The target is an addiction module antidote protein from Cyanophyceae.

Target sequence: MKLRDISETFEADLQDSEFVQVYLEEAMHDGTPNLLVALRNVIQANEGMADIAQEVGVGRESLYKTLSETGNPHFATIEKVIKALGLRLTIAPAAMAKASSI

Starting nanobody, numbered sequentially along the chain: QVQLQESGGGLVQPGGSLRLSCAASGFTNKFYSLSWVRQAPGEGREWVSSIRIFWGETFYAKSVKGRFTIARDNVKNTLYLLMDSLKSDDTAVYYCAKSGEASDLENASWGQGTQVTVSS

The two are predicted to dock like this:
């Protein structure tokens, strides 16, 4: 297996809406640093950094730095980014979260 | 700058079919919705159908569900509305609109419209 092959597949997957939905959901469960990086990766793969930054009300470079493993945005910023991607946050009881099939 | 241009309208008999097109340009991201909205003479604008571009989800007004199909050509960045089983009540100017969310038509960018007339 070659690292170039994995990278090329990952970039293509980030443009696939079914993959992205699962990717972001898994990143949310993995914790905030992983969620921030996952959001950045999705936005970048779809050439959205400038437009999303404008909708959120920040500069492009500021958004890039905020969506990093070491970023510490307010929750309101995360909510705005998720909304700008056409998504919304939902709350479910933890016992119901294991019922998905593969 | 966002530009939307509708075409494909015309005169058709009841029960007939038409395909409307909307050419969209002036933006690069994929995280938006495109909608068809119509306005009959003397009435307000009525939402008809929407599609979420990145997520692929489609929505239809009750009055057109089962008769109209919204579709998109990703290569040409063109939105279509395939209209079947047309009725006189479908007579209107049909507009293409771009918004971040399908429900946020107050902040949408709009095209100039194309006339559809259903008459015997």
């Amino acid at each position: 297996m070659k690292l170039r092959d994995i990278s090329e597949t990952f970039e293509a997957d980030l443009q696939d809406s079914e993959f992205v939905q699962v990717y972001l959901e898994e990143a949310m469960h993995d914790g905030t640093p992983n969620l921030l990086v996952a959001l950045r990766n999705v936005i970048q793969a779809n050439e959205g950094m400038a437009d999303i930054a404008q909708e959120v009300g920040v500069g492009r470079e500021s958004l890039y730095k905020t969506l990093s493993e070491t970023g510490n945005p307010h929750f309101a910023t995360i909510e705005k980014v998720i909304k700008a991607l056409g998504l919304r946050l939902t709350i479910a009881p933890a016992a119901m979260a294991k019922a998905s099939s593969i | 700058q966002v530009q939307l241009q509708e075409s494909g309208g015309g005169l058709v008999q009841p029960g007939g079919s038409l395909r409307l097109s909307c050419a969209a340009s002036g933006f690069t991201n994929k995280f938006y919705s495109l909608s068809w909205v119509r306005q009959a003479p003397g009435e307000g604008r009525e939402w008809v159908s929407s599609i979420r571009i990145f997520w692929g989800e489609t929505f239809y007004a009750k009055s057109v569900k089962g008769r109209f199909t919204i579709a998109r050509d990703n290569v040409k960045n063109t939105l279509y509305l395939l209209m079947d089983s047309l009725k006189s009540d479908d007579t209107a100017v049909y507009y293409c609109a771009k918004s971040g969310e399908a429900s946020d038509l107050e902040n949408a960018s709009w095209g100039q419209g194309t006339q559809v007339t259903v008459s015997s």

All structures and effects on binding below are a prediction model's estimates, presumably reasonable but not measured.

## Positions 31, 52 and 54

Swapping the binder's F to W at position 31, R to K at position 52 and F to L at position 54 would impair predicted recognition of the target. True? True, recognition is expected to suffer.

In the starting binder, F31 rests against target N46, I52 and L85, R52 hydrogen-bonds to the backbone of target G86, and F54 covers target Q15, S17, V20 and N46. The swaps look conservative, yet the mutant cannot be placed reliably, and we cannot blame any one of them. The starting design remains the current lead.

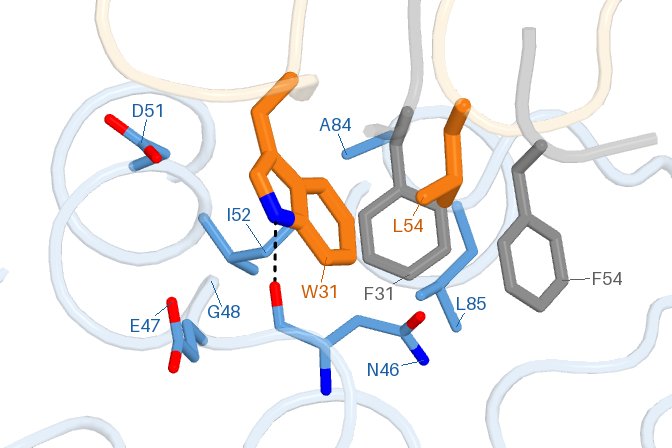
F to W at position 31 and F to L at position 54, with old side chains gray, new ones orange and target residues, including N46, I52 and L85, blue. The close-ups each come from a single predicted structure, whose polar contacts are dashed; the discussion ignores those that don't recur across predictions.

## Position 29

What is your best estimate: does N to R at position 29 strengthen, weaken or preserve binding? It weakens it, by this estimate.

Binder N29, in CDR1, hydrogen-bonds to target D51 through both backbone and side chain. Arginine might seem a natural partner for an aspartate, but no dependable binding pose emerges. Perhaps this spot needs a short polar group more than an opposite charge. We keep the asparagine.

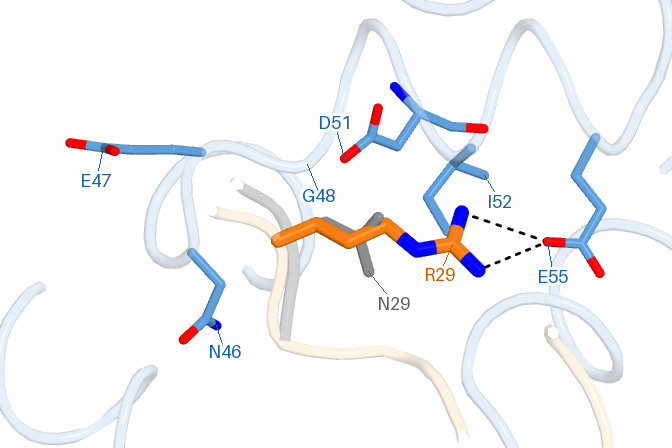
N to R at position 29, with target E47, D51 and E55.

## Position 52

Where would you sort R to Q at position 52: predicted stronger binder, weaker binder or no change? Stronger binder, says the prediction.

Both residues at this CDR2 position hydrogen-bond to the backbone of target G86, so the contacts do not explain the gain. Possibly a neutral amide makes that bond without the cost of drawing a charge out of water. This mutant becomes the current lead.

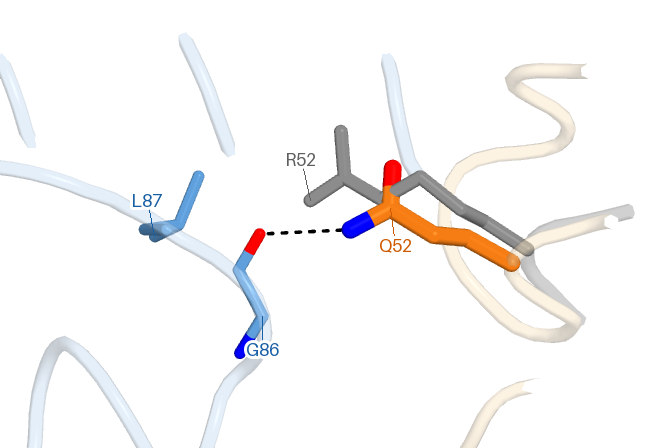
R to Q at position 52, with target G86 and L87.

## Position 31

Is it true that F to R at position 31 would impair modelled recognition? It is, and the predicted loss is large.

The binder's ring lies against target N46, I52 and L85, and with arginine the model finds no convincing way to dock. Two of those partners are hydrophobic, so the patch is probably a poor home for a charge. F31 stays.

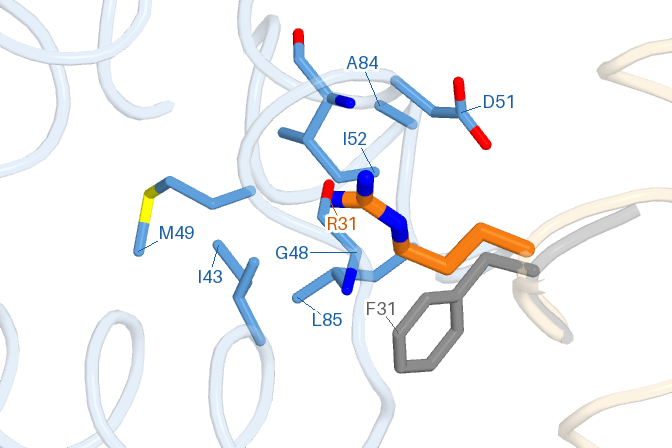
F to R at position 31, laid onto the earlier design's pose, with target I43, I52 and L85.

## Position 100

Would you expect G to R at position 100 to strengthen, weaken or preserve binding? It strengthens it greatly, by this estimate.

The CDR3 glycine only grazes target E55. Arginine forms salt bridges with target D51 and E55, leans on E55 and A84, and hydrogen-bonds to the A84 backbone. Binder N29 loses its packing against D51, apparently a small price for bringing a long, positive side chain to two acids. This mutant is now the current lead.

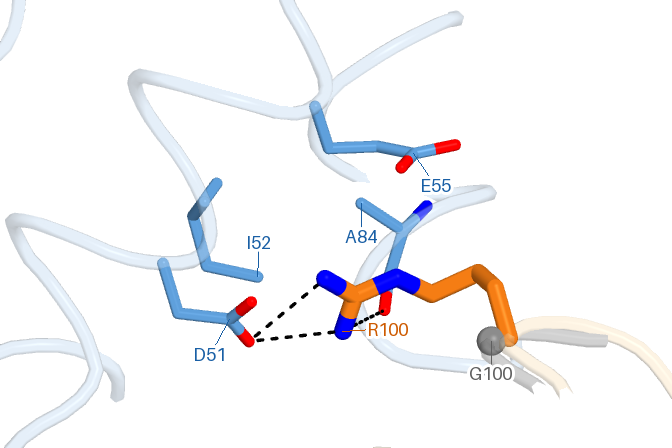
G to R at position 100, with target D51, E55 and A84.

## Position 52 again

Stronger, weaker or unchanged: which prediction fits Q to L at position 52? A weaker binder is predicted.

Glutamine hydrogen-bonds to the backbone of target G86, whereas leucine merely brushes that residue. Leucine's side chain has no donor, and the missing bond is the likely cost. We keep Q52.

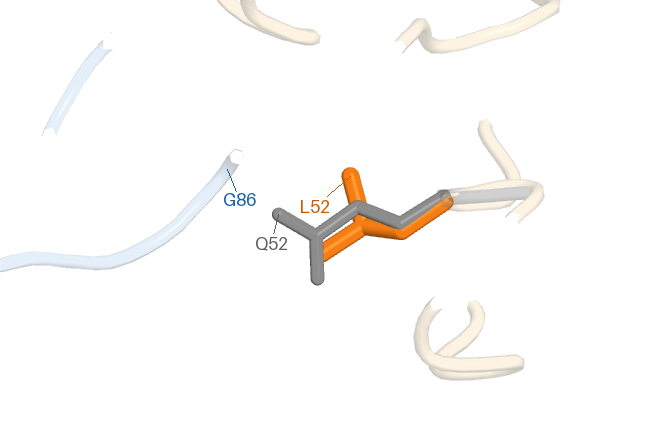
Q to L at position 52, with target G86.

## Position 100 again

Suppose I claim that R to A at position 100 would impair predicted recognition. Is that true? Yes, modelled recognition falls sharply.

Alanine still touches target E55, but both salt bridges and the bond to target A84 vanish. The binder's D104 also ends up near E55, acid beside acid. Lost attraction and added repulsion probably both count, and R100 stays.

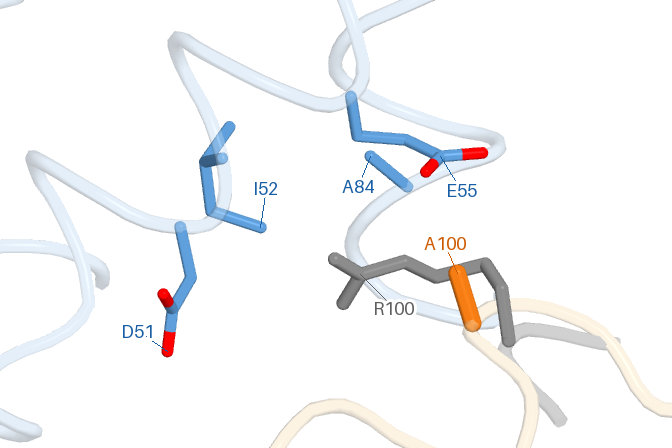
R to A at position 100, with target D51, E55 and A84.

## Positions 29, 52 and 55

Take N to H at position 29, Q to V at position 52 and W to H at position 55 together. Do you estimate that binding strengthens, weakens or holds? It weakens greatly, by this estimate.

In the current lead, N29 bonds to target D51 and Q52 to target G86. Binder W55 spreads across target S17, V20, Q21, G86 and L87 and bonds to the L85 backbone. With all three replaced, no trustworthy pose remains, and the blame cannot be divided. None of these swaps is kept.

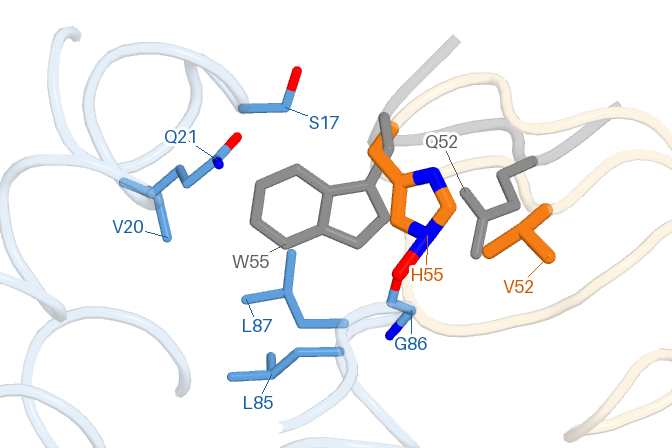
W to H at position 55 and Q to V at position 52, with target V20, Q21, L85 and G86.

## Positions 29, 102 and 104

How would you sort N to S at position 29, A to L at position 102 and D to G at position 104, taken together: predicted stronger, weaker or unchanged? Stronger, as computed.

Serine keeps the hydrogen bond to target D51 and adds one through its backbone. Where alanine had no lasting contact, L102 lies against target E55, K80, K83 and A84, and its backbone bonds to E55. Position 104 has no steady partner before or after.

The neighbours shift too. Binder E101 gains a backbone bond to target E55 and contact with A84 and G86, while binder R100 gives up its E55 salt bridge and its packing on A84. A better-seated CDR3 is a plausible cause, though no swap is isolated. All three enter the current lead.

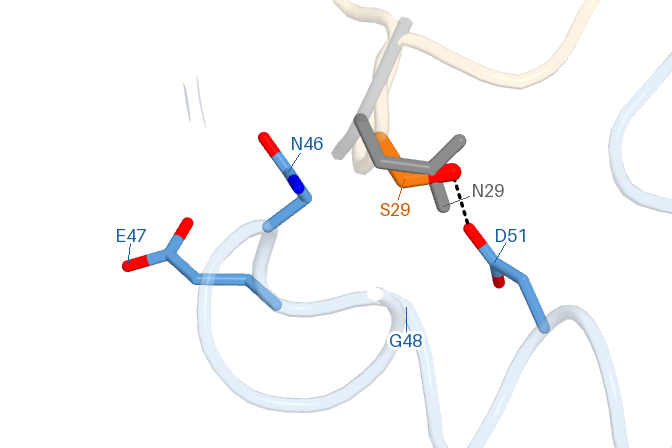
N to S at position 29, with target G48 and D51.

## Positions 29, 101 and 102

Combining S to Y at position 29, E to D at position 101 and L to F at position 102 would impair predicted recognition. True? True, and by a wide margin in the model.

Tyrosine touches target D51 and I52 and bonds to the A84 backbone, but forfeits serine's bonds to D51. Binder D101 retains only target G86, and F102 only target K83, so both backbone bonds to E55 go. Binder R100 regains its E55 salt bridge, while F31 loses target I52. The lost hydrogen bonds may outweigh the gains, and the current lead stands.

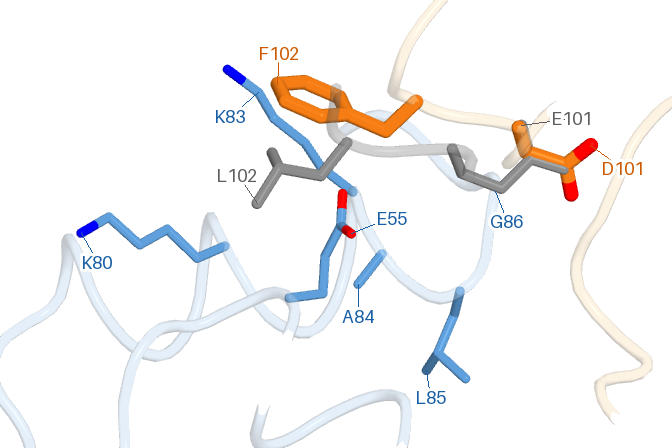
L to F at position 102 and E to D at position 101, with target E55, K83, A84 and G86.

## Position 57

Can you estimate whether E to L at position 57 strengthens, weakens or preserves binding? It weakens it, in this prediction.

Neither residue at this CDR2 position makes consistent contact with the target, so the contacts leave the result unexplained. E57 stays.

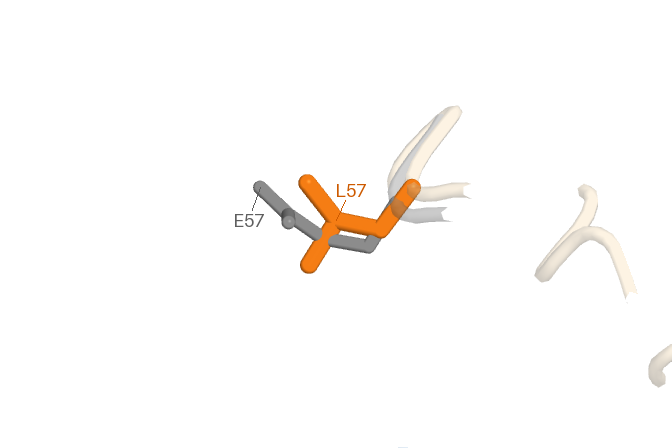
E to L at position 57, with no target residue close enough to draw.

## Position 55

Which bin takes W to N at position 55: predicted stronger, weaker or no change? A much weaker binder is predicted.

Asparagine hydrogen-bonds to the backbones of target L85 and G86, but loses all of tryptophan's packing across S17, V20, Q21, G86 and L87. New contacts from binder T28 to target D51 and from binder F31 to target G48 do not compensate. The broad ring surface seems to be what matters, so we keep W55.

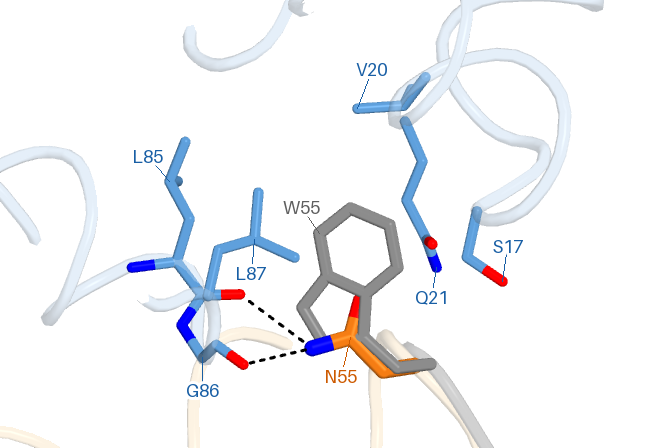
W to N at position 55, with target S17, V20, Q21 and L85 to L87.

## Positions 30, 54 and 102

Would you agree that K to R at position 30, F to L at position 54 and L to P at position 102 together impair modelled recognition? They do, and the predicted drop is steep.

Binder R30 gains a hydrogen bond to target N46, where lysine had no regular partner. L54 also touches N46 but abandons target Q15, S17 and V20. Proline, which has no backbone NH to donate, loses every contact of L102, and neighbouring E101 lets go too. Binder F31 picks up target G48 and R100 recovers its E55 salt bridge. Disruption of CDR3 may contribute, but the swaps come as a group, and none is kept.

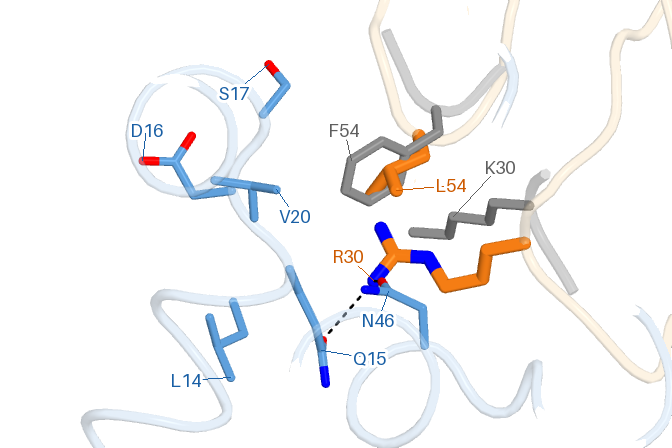
F to L at position 54 and K to R at position 30, with target Q15, S17, V20 and N46.

## Position 28

What do you expect of T to P at position 28: binding strengthened, weakened or preserved? About preserved, by this estimate.

Threonine only skims target E47 and D51, and proline skims D51 alone. There seems little to lose at this edge, and the current lead keeps T28.

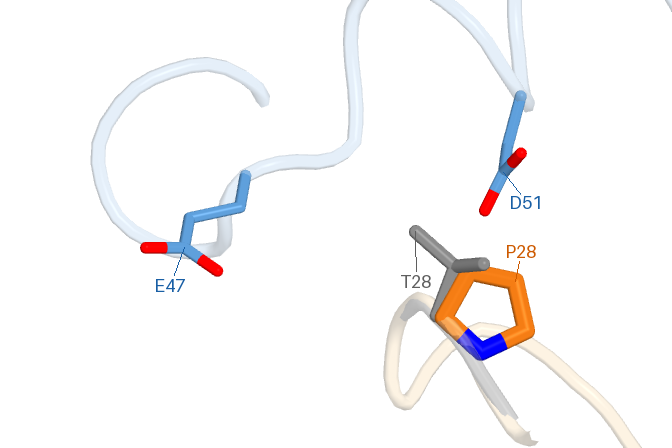
T to P at position 28, with target E47 and D51.

## Position 101

Does E to L at position 101 sort as a predicted stronger binder, a weaker one or no change? A weaker one, as modelled.

Leucine keeps the backbone bond to target E55 and the packing on A84 and G86, and adds L85. Binder T28, Q52 and R100 gain contacts as well. The contacts therefore do not explain the loss, a reminder that touching more need not help. E101 stays.

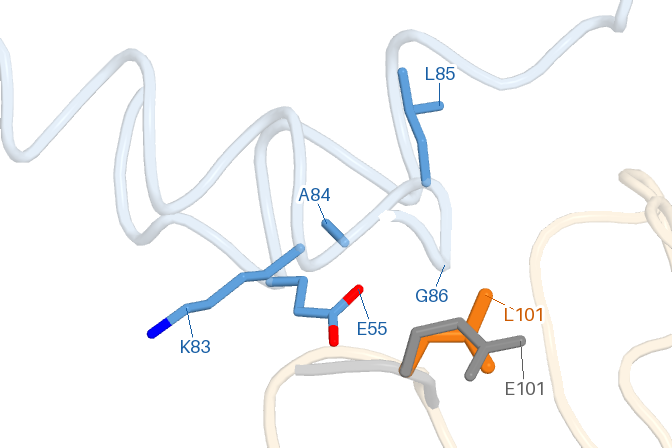
E to L at position 101, with target E55, A84, L85 and G86.

## Position 54

On its own, F to L at position 54 would impair predicted recognition. True? True, recognition is computed to decline.

Phenylalanine sits against target Q15, S17 and V20, while leucine hardly reaches Q15, S17 and N46. Binder W55 also loses target Q21, although F31 gains target I43 and G48. Hydrophobicity alone appears insufficient without the ring's reach and flat face. We keep F54.

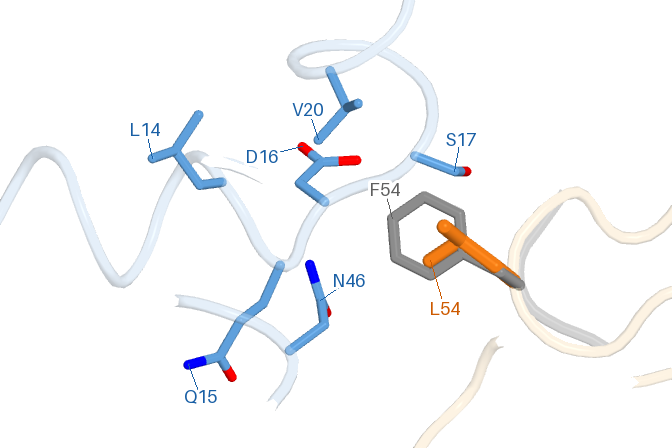
F to L at position 54, with target Q15, S17, V20 and N46.

## Position 28 again

By your estimate, does T to N at position 28 strengthen, weaken or preserve binding? It roughly preserves it, according to the model.

Threonine's faint contact with target E47 and D51 becomes a faint contact with D51 only. As with proline, this suggests a tolerant position on the rim. The current lead is unchanged.

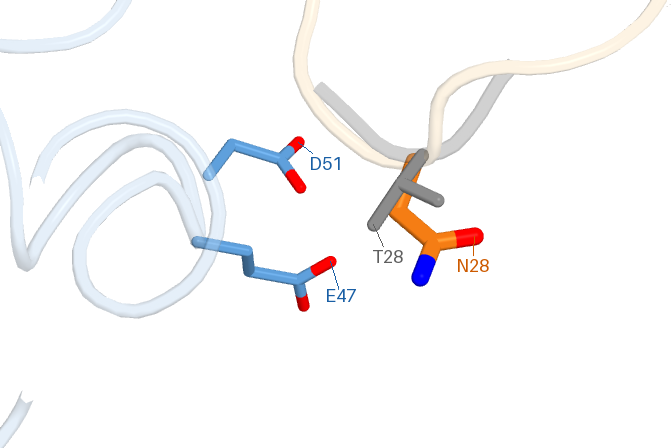
T to N at position 28, with target E47 and D51.

## Serine at position 52

Where does Q to S at position 52 belong: predicted stronger, weaker or no change? With the weaker binders, by prediction.

Serine is polar but presumably too short to reach the backbone of target G86, and it holds no stable contact. Binder L102 also loses target A84, while T28 gains a bond to target D51 and F31 touches target G48. Q52 stays.

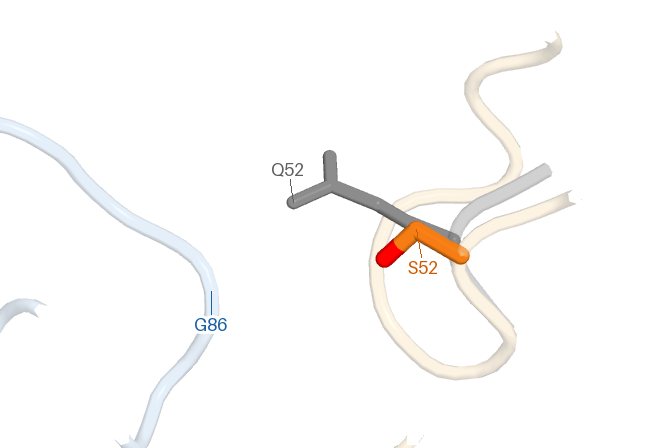
Q to S at position 52, with target G86.

## What the target wants

The best design overall carries N to S at position 29, R to Q at position 52, G to R at position 100, A to L at position 102 and D to G at position 104. It is predicted to bind far better than the start, with a confidently modelled interface.

Final sequence: QVQLQESGGGLVQPGGSLRLSCAASGFTSKFYSLSWVRQAPGEGREWVSSIQIFWGETFYAKSVKGRFTIARDNVKNTLYLLMDSLKSDDTAVYYCAKSRELSGLENASWGQGTQVTVSS

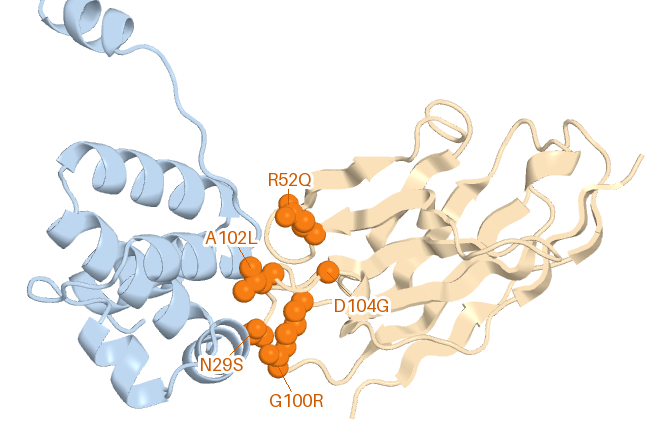
The whole final complex, with the target pale blue, the binder pale orange and side chains that differ from the start as orange spheres.

The predictions favor three aromatic residues on the binder: F31 against target N46, I52 and L85, F54 against target Q15, S17 and V20, and W55 spanning from the target helix at V20 to the loop at G86. Beside them, they favor polar groups of suitable length, a small serine at 29 for target D51 and a glutamine at 52 for the G86 backbone.

In CDR3 they favor arginine at 100, which first pairs with the target's acids and in the final design bonds to target Q54 and rests on E55. Binder E101 and L102 hold E55 through their backbones, with the leucine lying along target K80, K83 and A84.

Binder position 28 tolerates both swaps tried. The predictions argue against arginine at 29 or 31, against shrinking F54, W55 or R100, against side chains at 52 that cannot bond to target G86, and against leucine in place of the glutamates at 57 and 101.